A leucine at the end of a helix, just where the chain turns into a glycine-led loop, marks the site on this target, a DNA polymerase III subunit delta' C-terminal domain-containing protein from Actinomycetaceae. The binder is an antibody Fv. Every complex here is a computer model, and every outcome is a prediction drawn from it rather than a measurement.

Target: MREFPAVRAQVRELEEKQKRRATRTQRDVLDRDMVDLLSLYRDILTVQLGAQVPLINADLTKQIEQAAAAASSEQSVRRMDAIATARQRLAGNVAPQLALEAMMVALRPQG

Starting Fv: VH: QVQLVQSGAEVKKPGSSVKVSCKASGYNFTEGSIHWVRQAPGQGLEWMGWIIPILDRTQYNEKFKGRVTITADKSTSTAYMELSSLRSEDTAVYYCARVRLSVTYWGQGTTVTVSS VL: DIQMTQSPSSLSASVGDRVTITCKASQNIIHYLAWYQQKPGKAPKSLISSATSLASGVPSRFSGSGSGTDFTLTISSLQPEDFATYFCQQQYPTPSTFGQGTKVEIK

In silico complex, binder last:
Amino acid sequence: MREFPAVRAQVRELEEKQKRRATRTQRDVLDRDMVDLLSLYRDILTVQLGAQVPLINADLTKQIEQAAAAASSEQSVRRMDAIATARQRLAGNVAPQLALEAMMVALRPQG
Amino acid sequence: QVQLVQSGAEVKKPGSSVKVSCKASGYNFTEGSIHWVRQAPGQGLEWMGWIIPILDRTQYNEKFKGRVTITADKSTSTAYMELSSLRSEDTAVYYCARVRLSVTYWGQGTTVTVSS
Amino acid sequence: DIQMTQSPSSLSASVGDRVTITCKASQNIIHYLAWYQQKPGKAPKSLISSATSLASGVPSRFSGSGSGTDFTLTISSLQPEDFATYFCQQQYPTPSTFGQGTKVEIK
């Protein structure tokens, strides 16, 4: 996560939300935040893989390119899978704290 | 160093199919995409589609109307492009290209000639 | 489909000349444009990505500029190894399309 400041900020924000008791409104807010985080990783992966499609977050192009060069596509795929899993658990009425804790472990920088 | 080595030249009859291989070496095959581009004699370059091996995902140019199939075998680091229902206007040099962060390397090309 | 129009289709130049090749897109492609060099009987080689970014190992005499619909490849001082055909490629949206090429020949 250290490679991209906007991603680190979004991960920290989700950590703070993990500490609050969830309501239906908070579940919707957390889900929207996870969609935003997925869009950033989708852009990183797009650059890594040369898919030749426009970035969703075009205003962050330089930061996305830096993050893309600093990670492998396997790392980006694993991080997106972790977010997708957390979204499914949240929709399935798993406690938000538990779903987010598993996601944040998977998103930690590994070296 | 990145290398893309393609299969040899082919001569085909109209209505048949051709399958061109693209063997990658010198990098982790899951890093980046493989694009297929052709160049007919006296004509420009024409994009056919791509495969992203790590996702096993493809996208095709609709011009070919389902005649093109792009696959990859991660165990052999090889991509394939198959073009069916060949016509004389499919006579071209077919290239694979590896793309990551920026386009960095092309295969040597495979000449496919379609004639009666 | 986006049409890419290169100018000129061919040119003759001497070693040391400044060469300018243009590429015009039929609609706005922002900066999603690449330039390639191709010698007879050889595969294309990447020169420029994202309109202006020089590919690794490409000499600094090559430069790219432009955005939107109008793009330029410049060779500041032509060298013997630069006699080739040059193509632009738009990379947004699909299908990706190429210019018809510009052949740079020795005078």
């Amino acid at each position: 996560m250290r490679e991209f400041p906007a991603v680190r900020a979004q991960v920290r924000e989700l950590e703070e939300k993990q500490k609050r008791r969830a309501t239906r409104t908070q579940r919707d807010v957390l889900d929207r935040d996870m969609v935003d985080l997925l869009s950033l990783y989708r852009d990183i992966l797009t650059v890594q893989l040369g898919a030749q499609v426009p970035l969703i977050n075009a205003d962050l192009t330089k930061q996305i390119e830096q993050a893309a060069a600093a990670a492998s596509s396997e790392q980006s795929v694993r991080r997106m899978d972790a977010i997708a899993t957390a979204r499914q658990r949240l929709a399935g009425n798993v406690a938000p704290q538990l779903a987010l804790e598993a996601m944040m472990v998977a998103l930690r920088p590994q070296g | 160093q990145v290398q893309l080595v393609q299969s040899g030249a082919e001569v085909k009859k109209p209505g048949s199919s051709v399958k061109v291989s693209c063997k990658a070496s010198g990098y982790n095959f899951t890093e980046g995409s493989i694009h297929w581009v052709r160049q007919a004699p006296g004509q420009g370059l024409e994009w056919m589609g791509w495969i992203i091996p790590i996702l096993d995902r493809t996208q095709y140019n609709e011009k070919f109307k389902g005649r093109v199939t792009i696959t990859a075998d991660k165990s052999t680091s090889t991509a394939y492009m198959e073009l069916s229902s060949l016509r004389s206007e499919d006579t071209a040099v077919y290239y694979c290209a590896r793309v990551r962060l920026s386009v960095t390397y092309w295969g040597q090309g495979t000449t496919v000639t379609v004639s009666s | 489909d986006i049409q890419m129009t290169q100018s000129p289709s061919s040119l003759s130049a001497s070693v040391g000349d400044r060469v300018t090749i243009t590429c015009k897109a039929s609609q706005n492609i922002i900066h999603y444009l690449a330039w390639y060099q191709q010698k007879p009987g050889k595969a294309p080689k990447s020169l420029i990505s994202s309109a202006t970014s020089l590919a690794s190992g490409v000499p600094s005499r090559f430069s790219g500029s432009g955005s939107g619909t109008d793009f330029t490849l410049t060779i500041s001082s032509l060298q013997p190894e630069d006699f080739a055909t040059y193509f632009c490629q738009q990379q947004y949206p699909t299908p990706s399309t190429f210019g018809q090429g510009t052949k740079v020949e020795i005078k």

Numbering runs sequentially along each chain. H: and L: mark the heavy and light chains, and unprefixed residues belong to the target. Each mutant is compared with the baseline, the best design so far.

## Mutant 1

Q: H:Ile52 in CDR-H2 rests on Leu49. H:Leu101 in CDR-H3 lies against Val47, Ala68 and Ala69 and forms a backbone hydrogen bond with Val47. What do H:I52E and H:L101Y do?

A: The mutant is predicted to bind far worse, and no reliable pose emerges. A charge beside Leu49 and a large ring in the leucine's niche are both plausible causes.

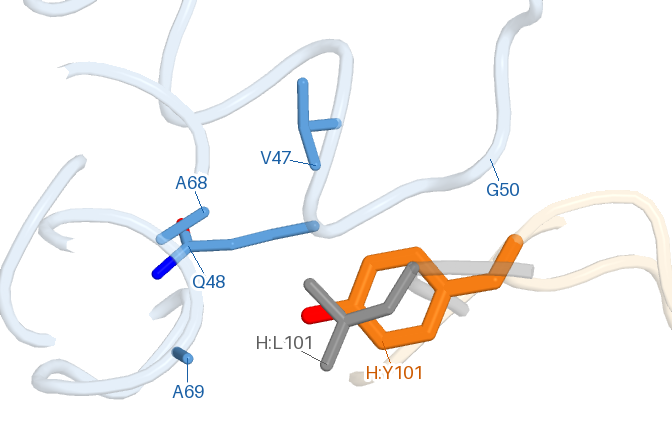
H:L101Y near Val47, Ala68 and Ala69, with the old side chain gray, the new one orange and target residues blue. The close-ups each come from a single predicted structure, whose polar contacts are dashed; the text goes by what most predictions agree on, which may be fewer bonds.

## Mutant 2

Q: H:Thr30 in CDR-H1 hydrogen-bonds through its backbone to Ser73, while H:Val103 and L:Gln89 have no lasting target contact. How does the combination of H:T30A, H:V103R and L:Q89Y fare?

A: It is predicted to bind worse, with an uncertain placement. Alanine could keep a backbone bond, so the two larger residues may be disturbing the antibody's own packing. The contacts do not settle it.

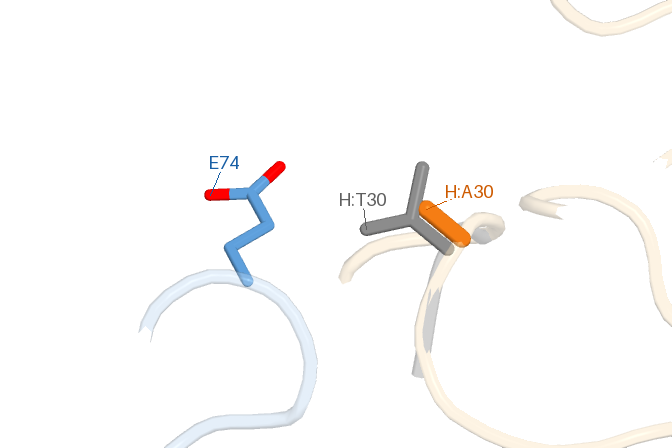
H:T30A beside Glu74.

## Mutant 3

Q: H:Gly32 only grazes Gln48 and Leu49. What if H:G32Y accompanies H:T30A, at the position bonded to Ser73?

A: Predicted binding is far worse, and the model cannot place the antibody with confidence. Glycine may leave room that a ring would overfill, though the two mutations are not separated here.

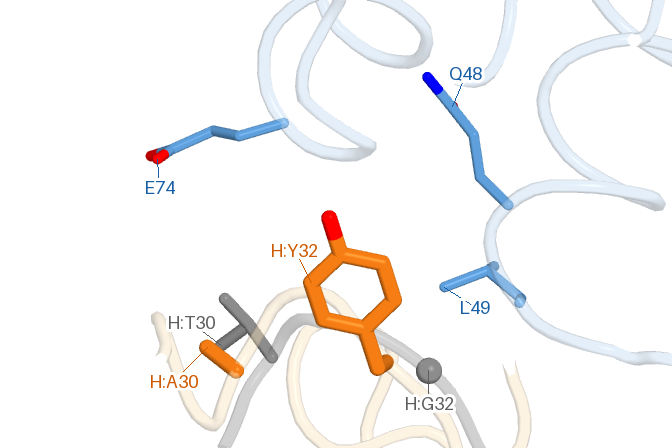
H:T30A and H:G32Y with Gln48, Leu49 and Glu74.

## Mutant 4

Q: H:Ser33 hydrogen-bonds to the backbone of Leu49 and Gly50, and H:Val99 sits against Gly50. What follows from H:S33R with H:V99W?

A: This pair is predicted to bind far worse and yields no dependable complex. The antibody approaches the target's main chain closely here, probably too closely for such large side chains.

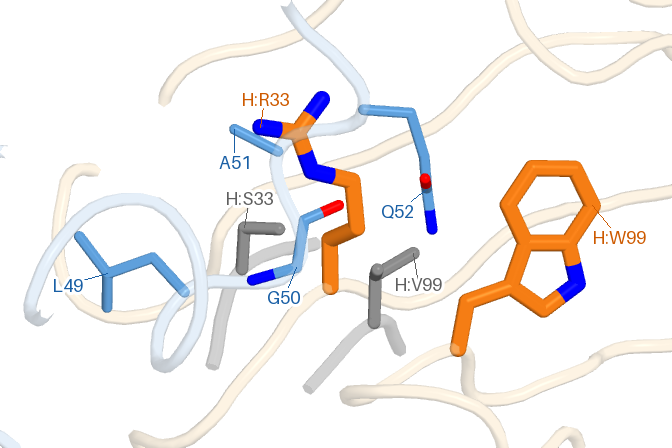
H:S33R and H:V99W around Leu49, Gly50, Ala51 and Gln52.

## Mutant 5

Q: H:T30D changes the residue whose backbone bonds to Ser73, and H:V103I enlarges one with no stable target contact. What is the result?

A: The mutant is predicted to bind better and becomes the baseline. H:Asp30 merely brushes Leu49 and Ser73, and H:Ile103 still makes no stable contact. Elsewhere, H:Trp50 now meets Ala51, and L:His31 and L:Tyr32 hydrogen-bond to Glu65. The benefit may come from a small reseating of the antibody, and neither mutation can be credited alone.

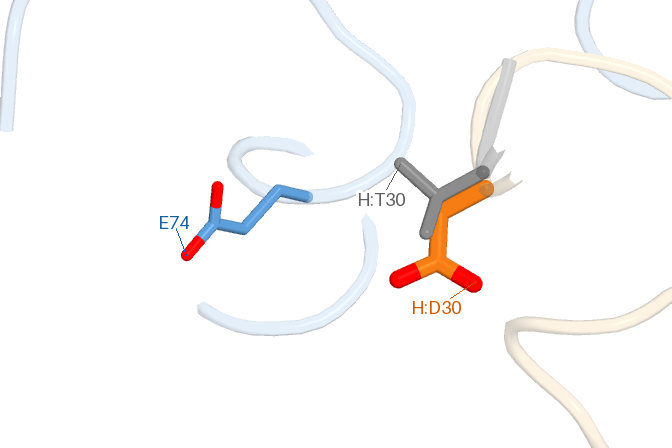
H:T30D beside Glu74.

## Mutant 6

Q: H:Leu101 now touches Val47, Gln48, Ala68 and Ala69, and L:Gln91 in CDR-L3 touches Gln52. What happens with H:L101G and L:Q91Y?

A: The model predicts far worse binding. H:Gly101 keeps the backbone bond to Val47 but loses the packing, while L:Tyr91 still meets Gln52. H:Arg100 and L:His31 gain contacts, but H:Ser33, H:Trp50 and H:Ile54 lose some around Leu49 and Ala51. Emptying the leucine's hydrophobic niche is a likely cost, although the tyrosine may contribute.

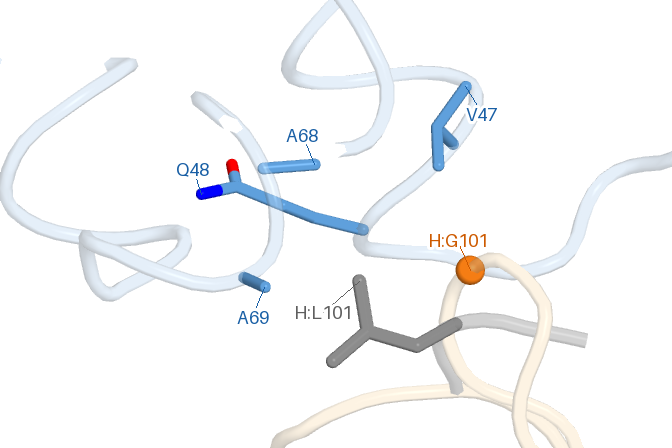
H:L101G with Val47, Gln48, Ala68 and Ala69.

## Mutant 7

Q: H:Glu31 lies against Ser72 and Ser73, hydrogen-bonding to both the backbone and side chain of Ser73. What does H:E31Q change?

A: It is predicted to bind worse. H:Gln31 gives up those contacts and bonds to Glu74 instead. A carboxylate can accept hydrogen bonds from a backbone NH and a hydroxyl together, which probably suits this helix start better than a neutral amide does.

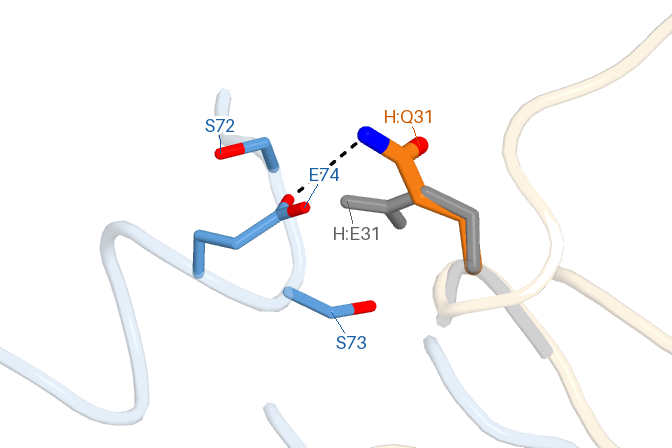
H:E31Q near Ser72, Ser73 and Glu74.

## Mutant 8

Q: H:Ile52 leans on Leu49 and Ala51. Does moving its branch point, with H:I52L, matter?

A: The mutant is predicted to bind better, so H:Leu52 is carried forward. It touches the same residues, while H:Ile54 loses contact with Glu74. Leucine may fit this nonpolar surface more comfortably, but the contacts alone do not explain the gain.

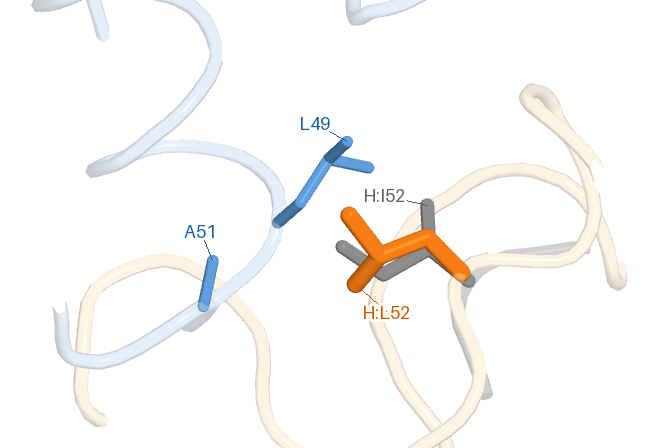
H:I52L against Leu49 and Ala51.

## Mutant 9

Q: H:Leu52 covers Leu49 and Ala51, while H:Arg100 only skims Val47, Gln48 and Ala71. How do H:L52I and H:R100G fare together?

A: They are predicted to bind far worse, with no trustworthy pose. Restoring isoleucine undoes a gain, but earlier baselines docked with it, so suspicion falls mainly on the glycine, which may loosen CDR-H3.

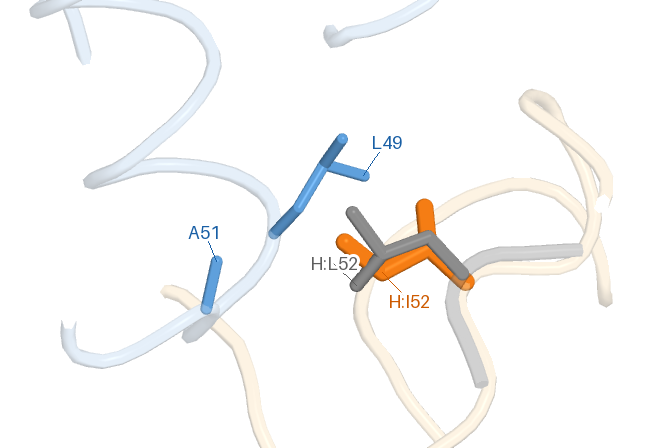
H:L52I against Leu49 and Ala51.

## Mutant 10

Q: H:Leu55 touches Leu45, H:Leu101 fills its niche by Val47 and Ala68, and L:Tyr32 meets Thr61 and bonds to Glu65. What comes of H:L55D, H:L101S and L:Y32H?

A: Binding is predicted to be far worse, and the docking is unresolved. Two leucines facing nonpolar surfaces become polar, and histidine may not reach Glu65. Any of these could contribute.

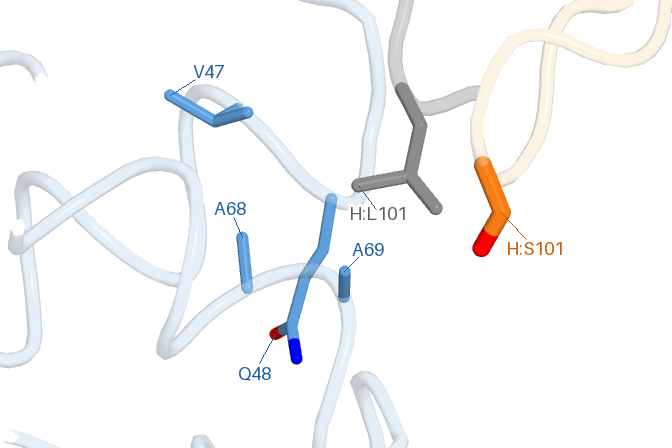
H:L101S with Val47, Gln48, Ala68 and Ala69.

## Mutant 11

Q: H:L55W and L:Y32W put tryptophan in place of the leucine on Leu45 and the tyrosine on Thr61 and Glu65. What is the effect?

A: The mutant is predicted to bind far worse. H:Trp55 reaches Leu45, Leu49 and Val77, and L:Trp32 touches Val47, Thr61 and Glu65 without the hydrogen bond. However, H:Ile54 leaves Ser73 and Val77, and L:Tyr92 loses a backbone bond to Val53. The rings seem to win their contacts by displacing neighbors.

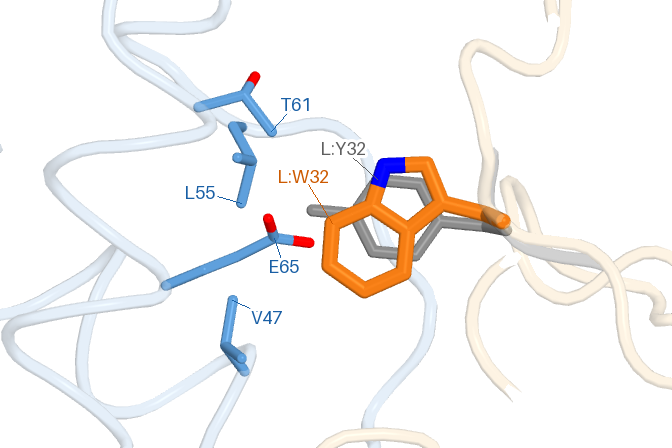
L:Y32W among Val47, Leu55, Thr61 and Glu65.

## Mutant 12

Q: H:Arg100 lightly touches Val47, Gln48 and Ala71, and H:Ser102 just reaches Val47. What do H:R100Q and H:S102D do?

A: The pair is predicted to bind far worse, leaving the pose in doubt. Such faint contacts explain little. Removing a positive charge and adding a negative one may upset CDR-H3 or disfavor its approach to a site containing Glu65 and Glu74.

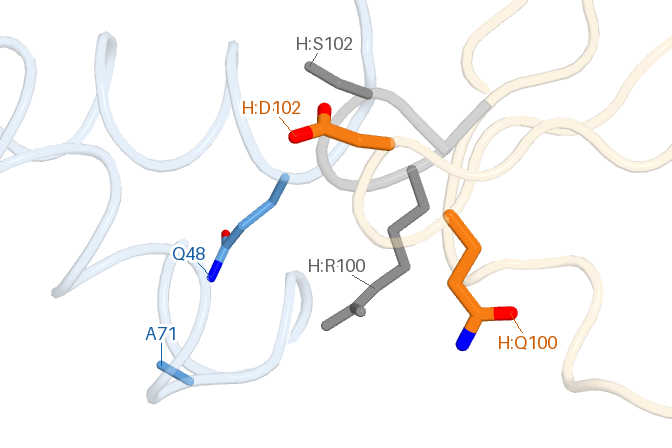
H:R100Q and H:S102D laid onto the baseline's pose, near Gln48 and Ala71.

## Mutant 13

Q: L:Ile30 grazes Thr61, L:Pro93 rests on Pro54, and L:Thr94 lies against Gln52 and shares a backbone bond with it. What follows from L:I30Y, L:P93V and L:T94I?

A: This mutant is predicted to bind better, and all three mutations enter the baseline. L:Tyr30 has no persistent contact, L:Val93 stays on Pro54, and L:Ile94 covers Gln52 and Val53 without the backbone bond. The bonds from L:Tyr32 to Glu65 and from L:Tyr92 to Val53 also go. Better nonpolar packing along the target loop may outweigh these losses, though no mutation is isolated.

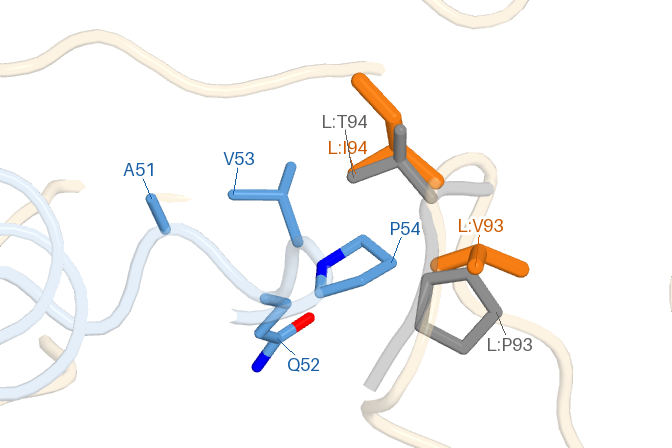
L:T94I and L:P93V along Ala51, Gln52, Val53 and Pro54.

## Mutant 14

Q: H:Gly32 makes only glancing contact with Gln48 and Leu49. How does H:G32L fare alone?

A: It is predicted to bind far worse, and no convincing pose is found. Together with the earlier tyrosine, this suggests that the position lacks room for bulk or needs a backbone shape that glycine allows.

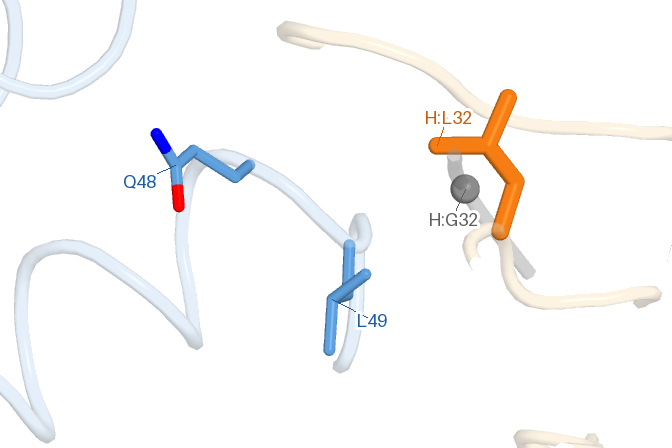
H:G32L beside Gln48 and Leu49.

## Mutant 15

Q: H:His35 bonds to the Gly50 backbone and touches Gln52, H:Leu101 sits on Val47, Ala68 and Ala69, and L:Tyr92 rests on Pro54. What about H:H35D, H:L101K and L:Y92I?

A: Far worse binding is predicted, without a settled pose. Aspartate cannot ordinarily donate a hydrogen bond, lysine brings charge into a nonpolar niche, and isoleucine removes a ring from the proline. Their shares of the loss are unknown.

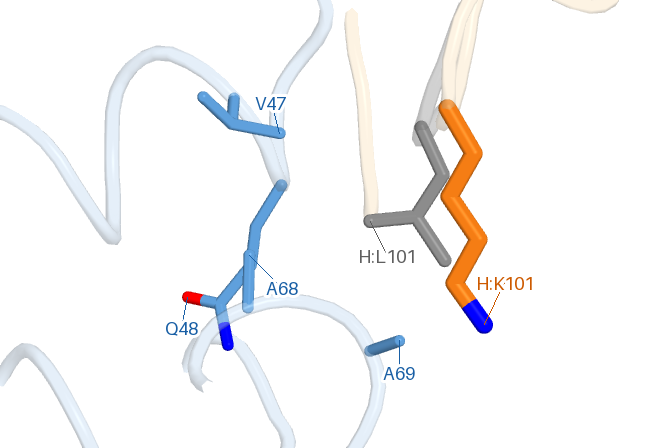
H:L101K laid onto the baseline's pose, with Val47, Gln48, Ala68 and Ala69.

## Mutant 16

Q: H:Ser33 bonds to the backbone of Leu49 and Gly50, and L:Ile94 covers Gln52 and Val53. What happens with H:S33T and L:I94T?

A: The mutant is predicted to bind far worse. H:Thr33 keeps its bonds to Leu49 but loses Gly50, and L:Thr94 regains the Gln52 backbone bond but leaves Val53. Bonds gained from H:Leu101 to Gln48 and from L:Tyr32 to Glu65 do not compensate. Threonine's extra methyl may misalign the hydroxyl at H:33, and the lost Val53 packing may add to the cost.

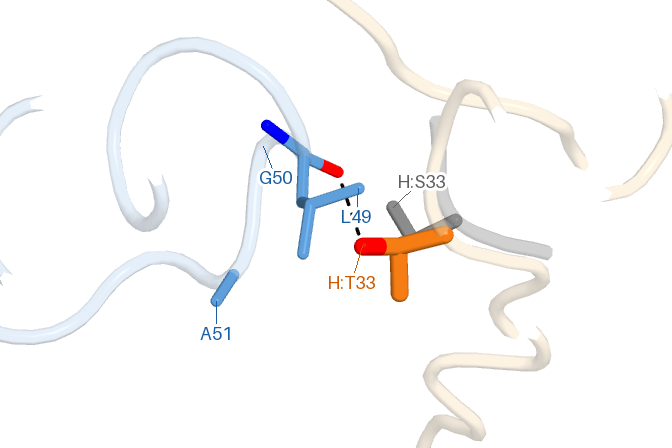
H:S33T with Leu49, Gly50 and Ala51.

## What the target wants

Mutant 13 is the best design overall. It carries H:T30D, H:I52L, H:V103I, L:I30Y, L:P93V and L:T94I, has a confidently modeled interface, and is predicted to bind far better than the start.

Final Fv: VH: QVQLVQSGAEVKKPGSSVKVSCKASGYNFDEGSIHWVRQAPGQGLEWMGWILPILDRTQYNEKFKGRVTITADKSTSTAYMELSSLRSEDTAVYYCARVRLSITYWGQGTTVTVSS VL: DIQMTQSPSSLSASVGDRVTITCKASQNIYHYLAWYQQKPGKAPKSLISSATSLASGVPSRFSGSGSGTDFTLTISSLQPEDFATYFCQQQYVIPSTFGQGTKVEIK

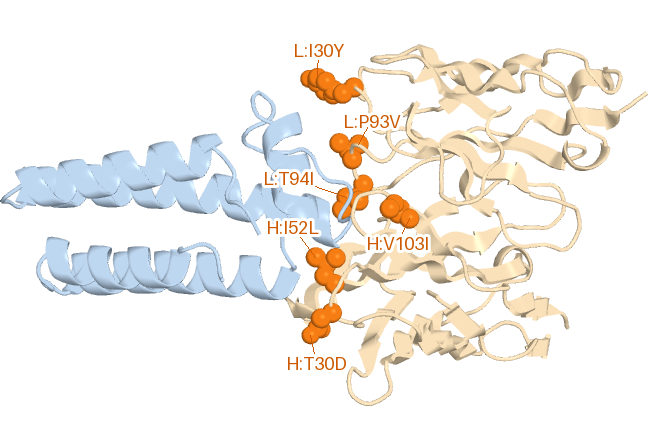
The final complex, with the target pale blue, the binder pale orange and side chains that differ from the start as orange spheres.

The predictions favor medium-sized aliphatic side chains on the helical surface: H:Leu52 and H:Ile54 around Leu49, and H:Leu101 among Val47, Ala68 and Ala69. Every replacement of H:Leu101 fares far worse, though always alongside other mutations. Near the helix end, they favor small residues, with H:Gly32 leaving room and H:Ser33 bonding to the backbone of Leu49 and Gly50. Ser73 prefers the carboxylate of H:Glu31.

Along the target loop, the best model has H:His35 and H:Trp50 bonding to the backbone, and L:Tyr92, L:Val93 and L:Ile94 covering Gln52 to Pro54. L:Ser96 bonds to Gln52, and L:His31 to Glu65.

The predictions argue against bulk near Leu49 and Gly50, polar or charged groups on the nonpolar patches, and replacing H:Gly32 or, less certainly, H:Arg100 just because they touch little. Added contacts are no guarantee of better predicted binding when they displace existing ones.